# Mutating a minibinder against a bacterial carboxymuconolactone decarboxylase-like domain-containing protein

Target sequence: MKKYNPRLQAAIFEVVDNQMSAGDPPETKETFERLLGEGFSKEDVKKLIGQAICVEIYCIGKYREEFDRERYIRNLRNLPKEPEE

Starting binder: SILDEIEEFLLPRLEKLMNEEGARAFVEEVKERLKKLEPLSEEEVEEILAPVIGELIAEAFGHDPDSFKEEVAAILKRYKKKKKR

Here is the predicted structure of the unmutated complex.
Amino acid sequence: MKKYNPRLQAAIFEVVDNQMSAGDPPETKETFERLLGEGFSKEDVKKLIGQAICVEIYCIGKYREEFDRERYIRNLRNLPKEPEE
Amino acid sequence: SILDEIEEFLLPRLEKLMNEEGARAFVEEVKERLKKLEPLSEEEVEEILAPVIGELIAEAFGHDPDSFKEEVAAILKRYKKKKKR
């Protein structure tokens, strides 16, 4: 029974970091800075953004869809509200 | 092979969300999970792909696939507690 996979978590956090470094989508860095300004810690902000990333990964696999950039950005704007499919 | 077909499907779609390196890391984890199962028909792989992705996502955050919502709620609860009245 695996408790936790730090390699996978690091991969998700690296996605957040890479999006911010590339500025693509620009909303990722904007959201990161907004949530910090609202008082969330950096780690919690990465977890929140990571959840929106996971929704996209899951939908790609489950529904055989393309990455839905518009849905991702909508979920980013609504954080810390739970991301929606 | 079926694993190659899964990579060919997932990788370009994940690359739109993350960089090539991050997408490859996630696809590698999916393939490793599938390799540990007994040989599966193409139809069986198609049926388990989404649950496997959900398990990997849950393992990244230490929860089952539906629990990312609970982690978000826990973060919000900590934040709201500072404003307690």
């Amino acid at each position: 029974m695996k408790k936790y996979n730090p390699r996978l978590q690091a991969a998700i956090f690296e996605v957040v970091d890479n999006q911010m470094s590339a500025g693509d989508p620009p909303e990722t860095k904007e959201t990161f800075e907004r949530l910090l300004g609202e008082g969330f810690s950096k780690e919690d902000v990465k977890k929140l953004i990571g959840q929106a990333i996971c929704v996209e990964i899951y939908c790609i696999g489950k529904y055989r869809e393309e990455f839905d950039r518009e849905r991702y950005i909508r979920n980013l704007r609504n954080l810390p509200k739970e991301p929606e499919e | 092979s079926i694993l190659d077909e899964i990579e060919e499907f997932l990788l370009p779609r994940l690359e739109k969300l993350m960089n090539e390196e991050g997408a490859r890391a996630f696809v590698e984890e999916v393939k490793e999970r599938l390799k540990k199962l007994e040989p599966l028909s193409e139809e069986e792989v198609e049926e388990i792909l989404a649950p496997v992705i959900g398990e990997l996502i849950a393992e990244a955050f230490g929860h089952d696939p539906d629990s990312f919502k609970e982690e978000v709620a826990a973060i919000l609860k900590r934040y709201k507690k500072k404003k307690k009245r």

All structures and binding outcomes here are computed predictions, not measurements.

## Step 1: Phe68Ile

The binder's Phe68, in helix 4, rests against target Gln51. The model suggests that Phe68Ile leaves affinity about where it was. Isoleucine finds no lasting partner, so the ring's contact appears dispensable. The starting design remains the running best.

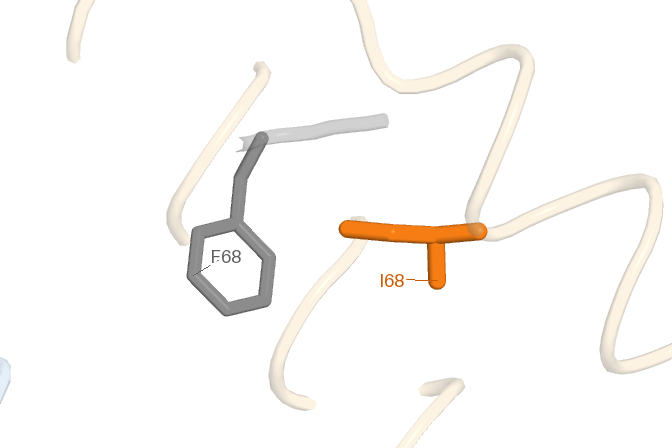
Phe68Ile, with the old binder laid onto the new pose and no target residue near enough to draw; close-ups show old side chains gray, new ones orange and target residues blue. The close-ups each come from a single predicted structure, whose polar contacts are dashed; the discussion ignores those that don't recur across predictions.

## Step 2: Asn19Tyr

Asn19, in a binder loop, only grazes target Asn18. In the prediction, Asn19Tyr seems not to matter for binding and is dropped. Tyrosine lies against target Asn18 and hydrogen-bonds to its backbone, perhaps merely replacing a bond to water.

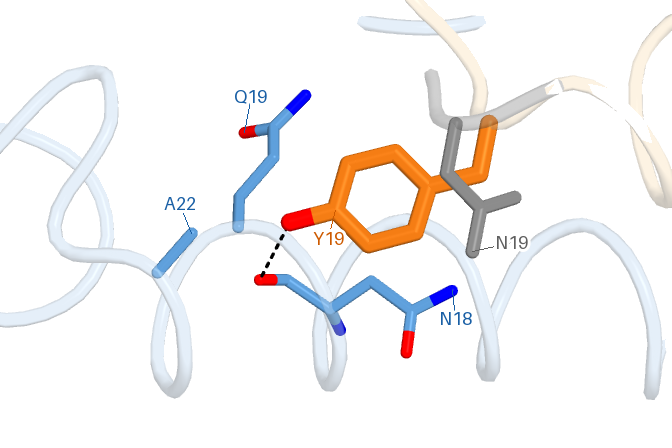
Asn19Tyr with target Asn18, Gln19 and Ala22.

## Step 3: Leu56Phe

Leu56, in binder helix 3, touches target Leu8. Against the running best, the predicted outcome of Leu56Phe is a loss, and leucine stays. Phenylalanine meets the same partner, so the contacts do not explain the result, though a rigid ring may fit less comfortably.

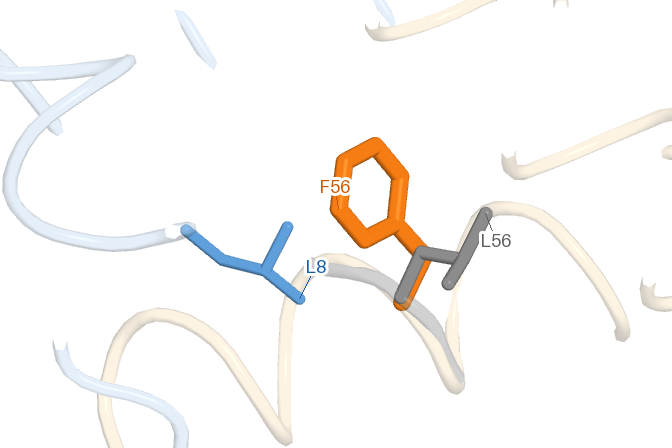
Leu56Phe with target Leu8.

## Step 4: Leu17Lys and Lys69His

The binder's Leu17, in helix 1, nestles against target Ile53 and Phe67, while its Lys69, in helix 4, touches target Glu82. Modelled in the complex, the double variant is a much weaker binder and is discarded. Lys17 retains only target Phe67, and His69 adds a hydrogen bond to target Glu82. Placing a charge against a hydrophobic patch is the likelier cost, but the two effects are not separated.

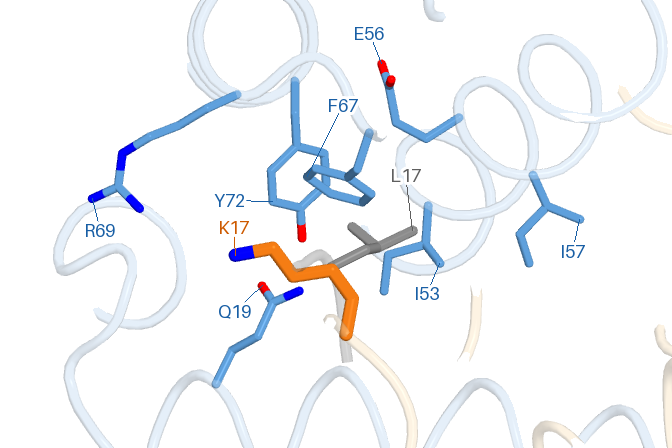
Leu17Lys with target Ile53, Glu56, Ile57, Phe67 and their neighbors.

## Step 5: Leu17Tyr and Arg78Ala

This step replaces Leu17 again, along with Arg78 in binder helix 4, which forms a salt bridge with target Asp44. The model suggests that the pair lowers affinity, and neither is kept. Tyr17 touches only target Phe67, and Ala78 has no partner. An ill-fitting ring or the missing salt bridge could be responsible.

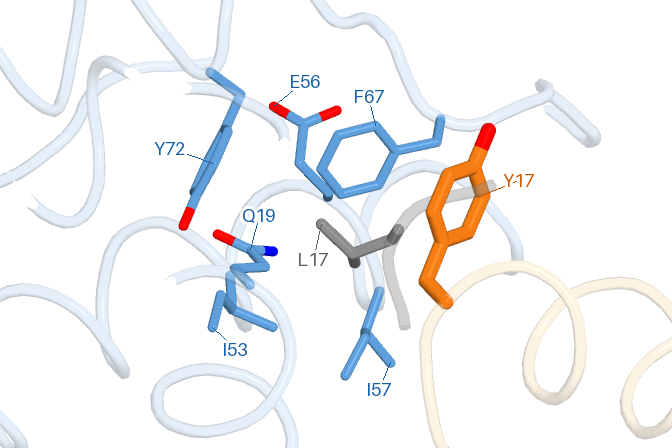
Leu17Tyr with target Ile53, Glu56, Ile57, Phe67 and their neighbors.

## Step 6: Ile53Tyr and Phe68Gln

The binder's Ile53, in helix 3, lies against target Ile57 and Tyr58, and its Phe68 against target Gln51. Together the mutations seem to hurt predicted binding and are dropped. Gln68 preserves its contact, but Tyr53 trades both hydrophobic partners for target Gly61. Since position 68 tolerated isoleucine, suspicion falls on Tyr53, although it is not tested alone.

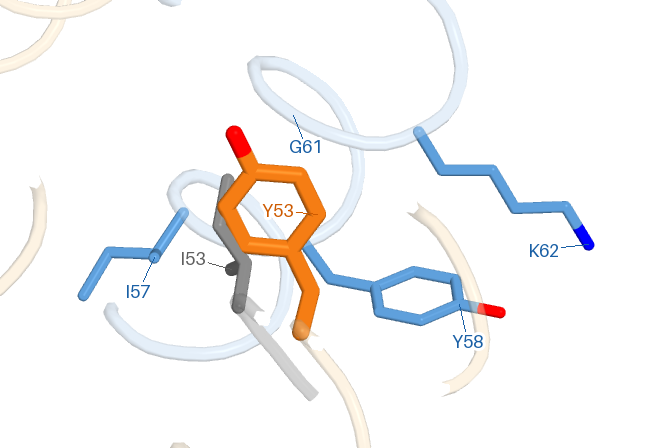
Ile53Tyr with target Ile57, Tyr58, Gly61 and Lys62.

## Step 7: Gly54Val and Leu56Met

In binder helix 3, Gly54 brushes target Tyr58 and Leu56 touches target Leu8. The computed outcome is a wash, leaving the running best unchanged. Met56 keeps its partner, and Val54 leans on target Tyr58 as the binder's Ile53 lets go of that ring. One contact may simply replace another.

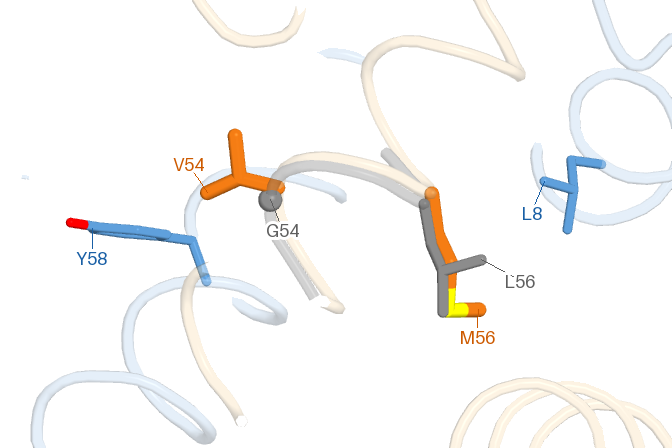
Gly54Val and Leu56Met with target Leu8 and Tyr58.

## Step 8: Leu17Ile

The binder's Leu17, against target Ile53 and Phe67, now changes alone. The Leu17Ile variant is modelled as a stronger binder and becomes the running best. Isoleucine gives up target Ile53, keeps Phe67 and reaches Glu56 and Ile57. Elsewhere, the binder's Phe68 gains contact with target Tyr58. Branching nearer the backbone probably suits this patch, changing the shape while preserving the hydrophobic character.

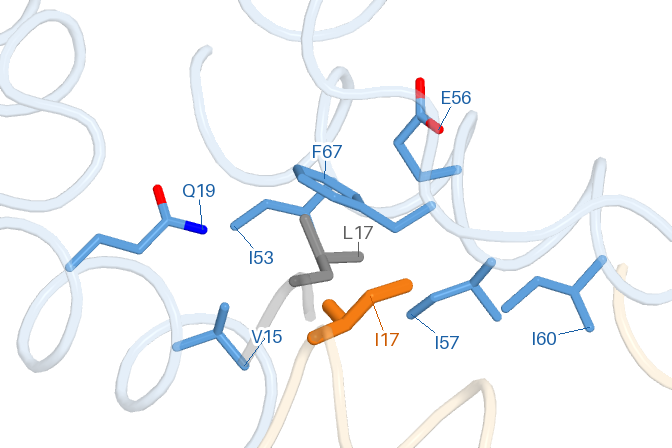
Leu17Ile with target Ile53, Glu56, Ile57, Phe67 and their neighbors.

## Step 9: Ala58Phe

Ala58, in binder helix 3, has no consistent target partner. The model suggests that Ala58Phe reduces affinity, so alanine stays. The ring only skims target Lys3, while the binder's Ala60 and Phe68 lose contact with target Gln9 and Tyr58, respectively. The added bulk may disturb its surroundings without finding a pocket.

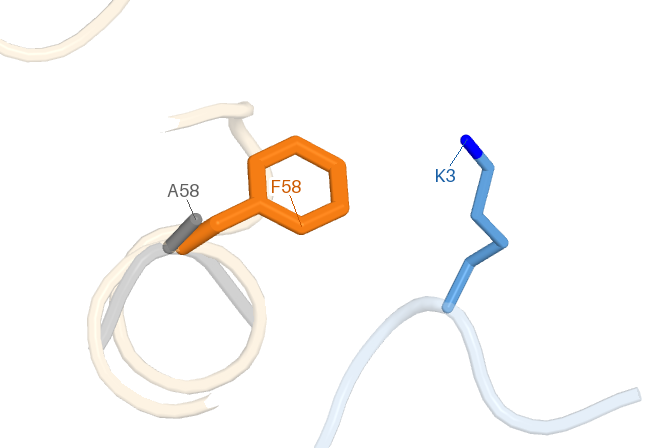
Ala58Phe with target Lys3.

## Step 10: Asp66Ser

Asp66, in binder helix 4, also lacks a regular target partner. Asp66Ser seems to help binding in the prediction and joins the running best. Serine has no partner either. The binder's Glu46 gains a backbone hydrogen bond to target Arg64, while some packing elsewhere lapses, including against target Ile57. The contacts offer no clear explanation, and the effect is presumably indirect.

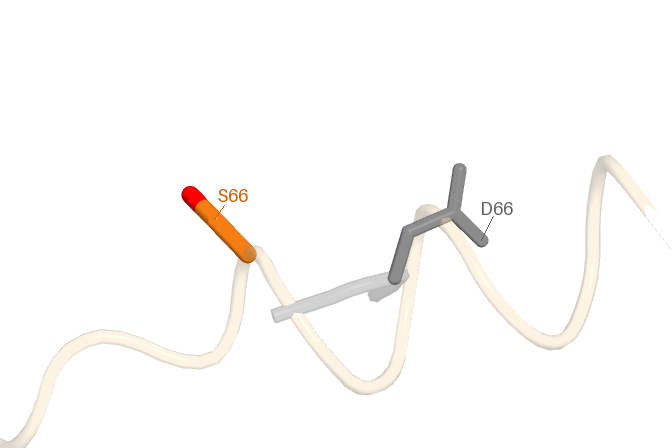
Asp66Ser, with the old binder laid onto the new pose and no target residue near enough to draw.

## Step 11: Ile57Phe

The binder's Ile57, in helix 3, sits against target Cys54 and Tyr58. Relative to the running best, Ile57Phe is a predicted loss and is dropped. The ring touches target Leu8, Ile12, Cys54 and Ile57 but leaves Tyr58. Wider contact need not mean better fit, and this site may prefer an aliphatic shape.

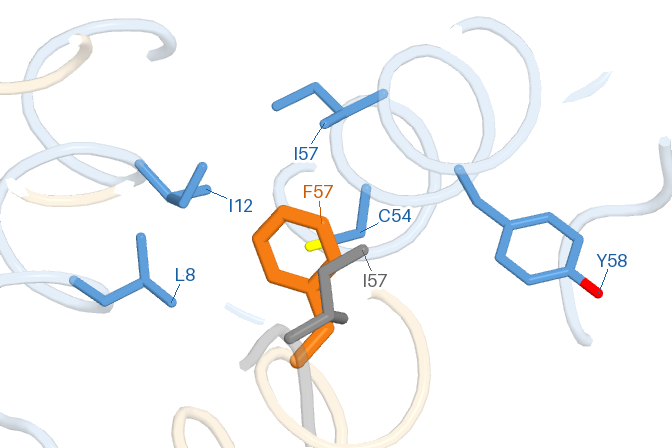
Ile57Phe with target Leu8, Ile12, Cys54, Ile57 and Tyr58.

## Step 12: Gly22Gln and Phe61Leu

Gly22, in binder helix 2, hardly reaches target Ala11, while Phe61, in helix 3, contacts target Ile12, Lys47, Gly50 and Cys54. The double variant appears to bind more strongly in the model, and both mutations enter the running best. Gln22 hydrogen-bonds to the backbone of target Glu14 and rests on Val15. Leu61 settles against target Gln51 and Cys54. Glutamine may supply an anchor and leucine an easier fit, but neither can be credited alone.

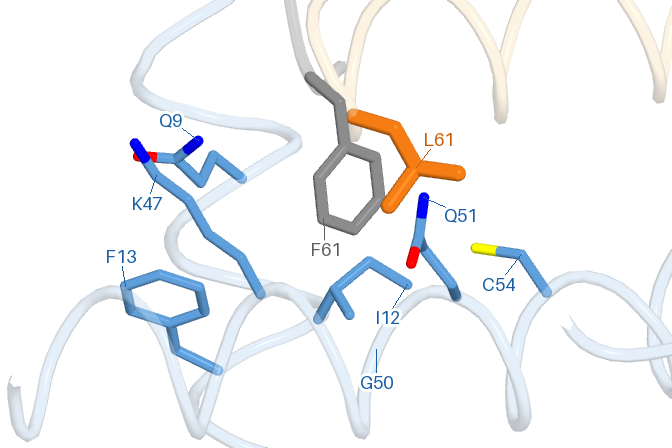
Phe61Leu with target Ile12, Lys47, Gly50, Gln51, Cys54 and their neighbors.

## Step 13: Leu56Val and Ile57Leu

The binder's Leu56 touches target Leu8, and its Ile57 touches target Cys54 and Tyr58. The model suggests that the pair leaves affinity essentially unchanged, and neither is adopted. Both new residues keep those partners, with Leu57 adding target Ile57. These aliphatic exchanges probably preserve a similar hydrophobic surface.

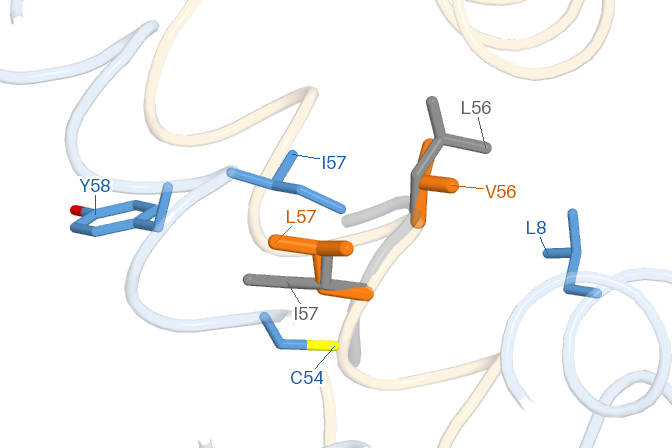
Leu56Val and Ile57Leu with target Leu8, Cys54, Ile57 and Tyr58.

## Step 14: Phe9Trp

Phe9, in binder helix 1, lies against target Ile60 and Arg64. Phe9Trp seems to make little difference to predicted binding, so phenylalanine stays. Tryptophan adds target Gly61, but the binder's Glu46 loses its backbone hydrogen bond to target Arg64. There appears to be room for a larger ring but no net reward.

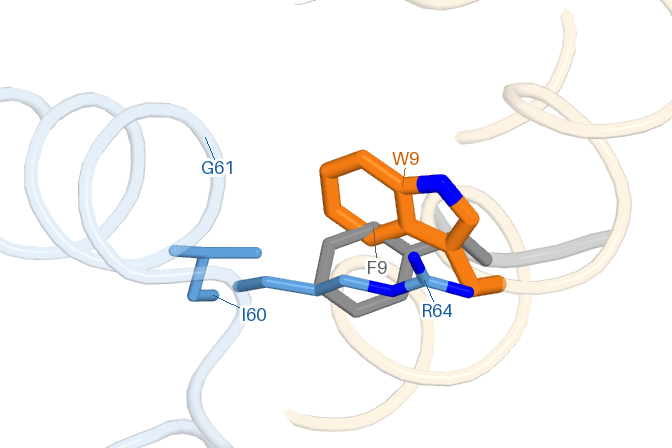
Phe9Trp with target Ile60, Gly61 and Arg64.

## Step 15: Ile57Leu

The binder's Ile57, against target Cys54 and Tyr58, now becomes leucine alone. The computed outcome is a wash, and the running best stands. Leucine again keeps both partners and adds target Ile57. This suggests that Leu56Val was also roughly neutral in step 13.

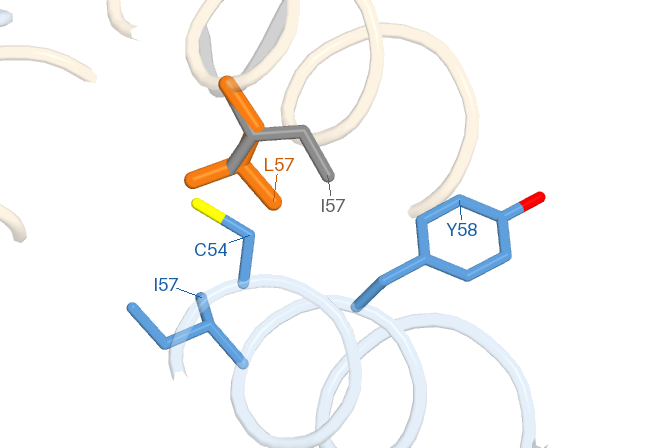
Ile57Leu with target Cys54, Ile57 and Tyr58.

## Step 16: Ala25Val and Gly54Ile

Ala25, in binder helix 2, makes no sustained target contact, and the binder's Gly54 lightly touches target Tyr58. The modelled variant is a far weaker binder and is discarded. Val25 meets target Arg7 and Ala11. Ile54 presses on target Tyr58, which loses contact with the binder's Ile57 and Phe68. Isoleucine may crowd a space that accepted valine in step 7, though Val25 could also be responsible.

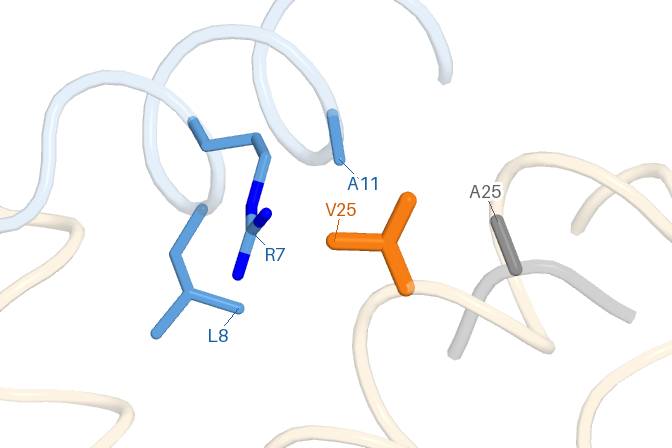
Ala25Val with target Arg7, Leu8 and Ala11.

## Step 17: Glu46Tyr

Glu46, in binder helix 3, makes a backbone hydrogen bond to target Arg64. The model suggests that Glu46Tyr leaves affinity much as before, and it is not kept. Tyrosine rests against the same arginine, perhaps substituting packing for a polar interaction of similar worth.

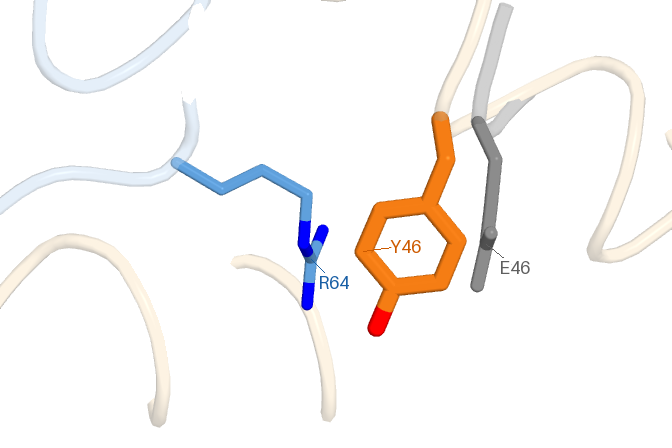
Glu46Tyr with target Arg64.

## Step 18: Ala50Glu

Ala50, in binder helix 3, touches target Lys62. Ala50Glu seems to hurt predicted binding severely, so alanine stays. Glutamate contacts target Lys62 and hydrogen-bonds to target Tyr58, but the binder's Ile53 loses that tyrosine. A nearby positive charge looks inviting, yet partly burying a carboxylate and disturbing the packing probably cost more than the new bond returns.

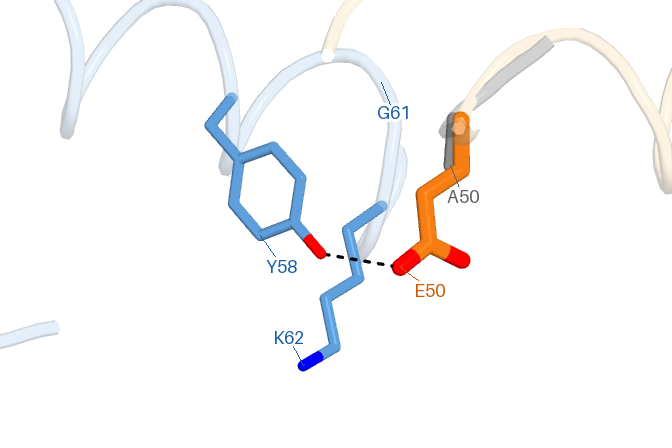
Ala50Glu with target Tyr58, Gly61 and Lys62.

## Step 19: Glu59Asp

Glu59, in binder helix 3, shares a main-chain hydrogen bond with target Asn5. Compared with the running best, Glu59Asp is a predicted loss and is dropped. The bond survives, but the binder's Met18 and Gln22 both lose contact with target Val15. Aspartate favors helices less than glutamate does and may shift the binder, although the link to those distant changes is uncertain.

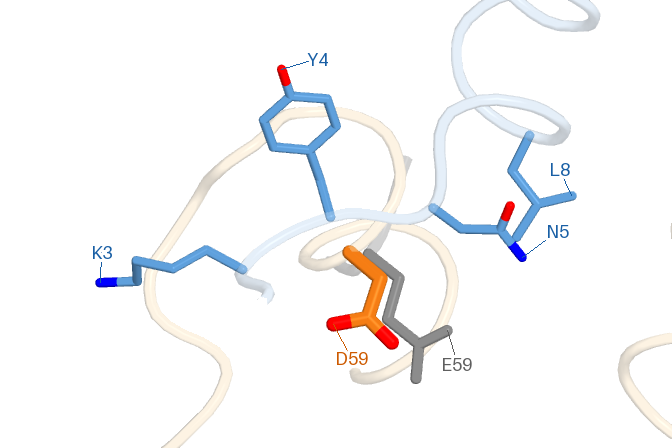
Glu59Asp with target Lys3, Tyr4, Asn5 and Leu8.

## The resulting design

The best design overall carries Leu17Ile, Gly22Gln, Phe61Leu and Asp66Ser. It is predicted to bind far better than the starting design, with a confidently modelled interface.

Final binder: SILDEIEEFLLPRLEKIMNEEQARAFVEEVKERLKKLEPLSEEEVEEILAPVIGELIAEALGHDPSSFKEEVAAILKRYKKKKKR

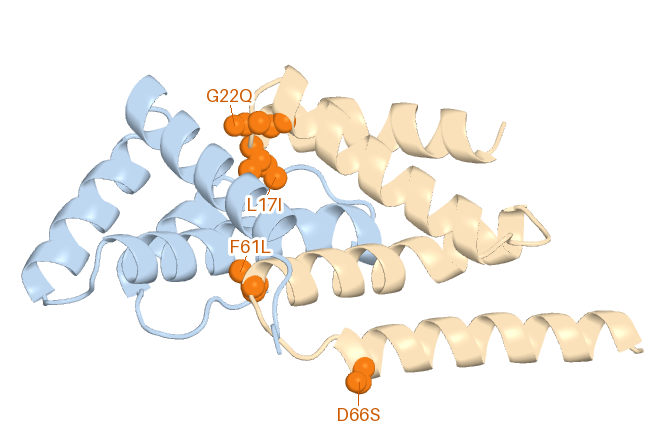
The whole final complex, with the target pale blue, the binder pale orange and the side chains that differ from the start as orange spheres.

## What this target wants

The predictions favor aliphatic side chains against the target helix bearing Cys54, Ile57 and Tyr58. Binder helix 3 supplies these through Ile53, isoleucine or leucine at 57, and Leu61, which arrived together with Gln22. Binder position 56 covers target Leu8 and appears to accept leucine, methionine or valine. In binder helix 1, isoleucine is the preferred residue tried at 17, beside target Phe67, while position 9 takes phenylalanine or tryptophan against target Ile60 and Arg64.

Polar contacts complete the modelled interface. The binder's Arg13 and Glu29 form salt bridges with target Glu66 and Arg7, respectively, though neither is tested by mutation. Its Gln22 bonds to the backbone of target Glu14, and its Glu59 to that of target Asn5. The model prefers glutamate to aspartate at binder position 59 and, for unclear reasons, serine to aspartate at 66.

The predictions disfavor phenylalanine at binder positions 56, 57 and 58, and especially glutamate in place of the small Ala50. Lysine or tyrosine at 17, tyrosine at 53, valine at 25 and isoleucine at 54 also warrant caution, though each was tried only in combination. Overall, the model favors a close fit that preserves the packing around target Tyr58 over added bulk or extra hydrogen bonds.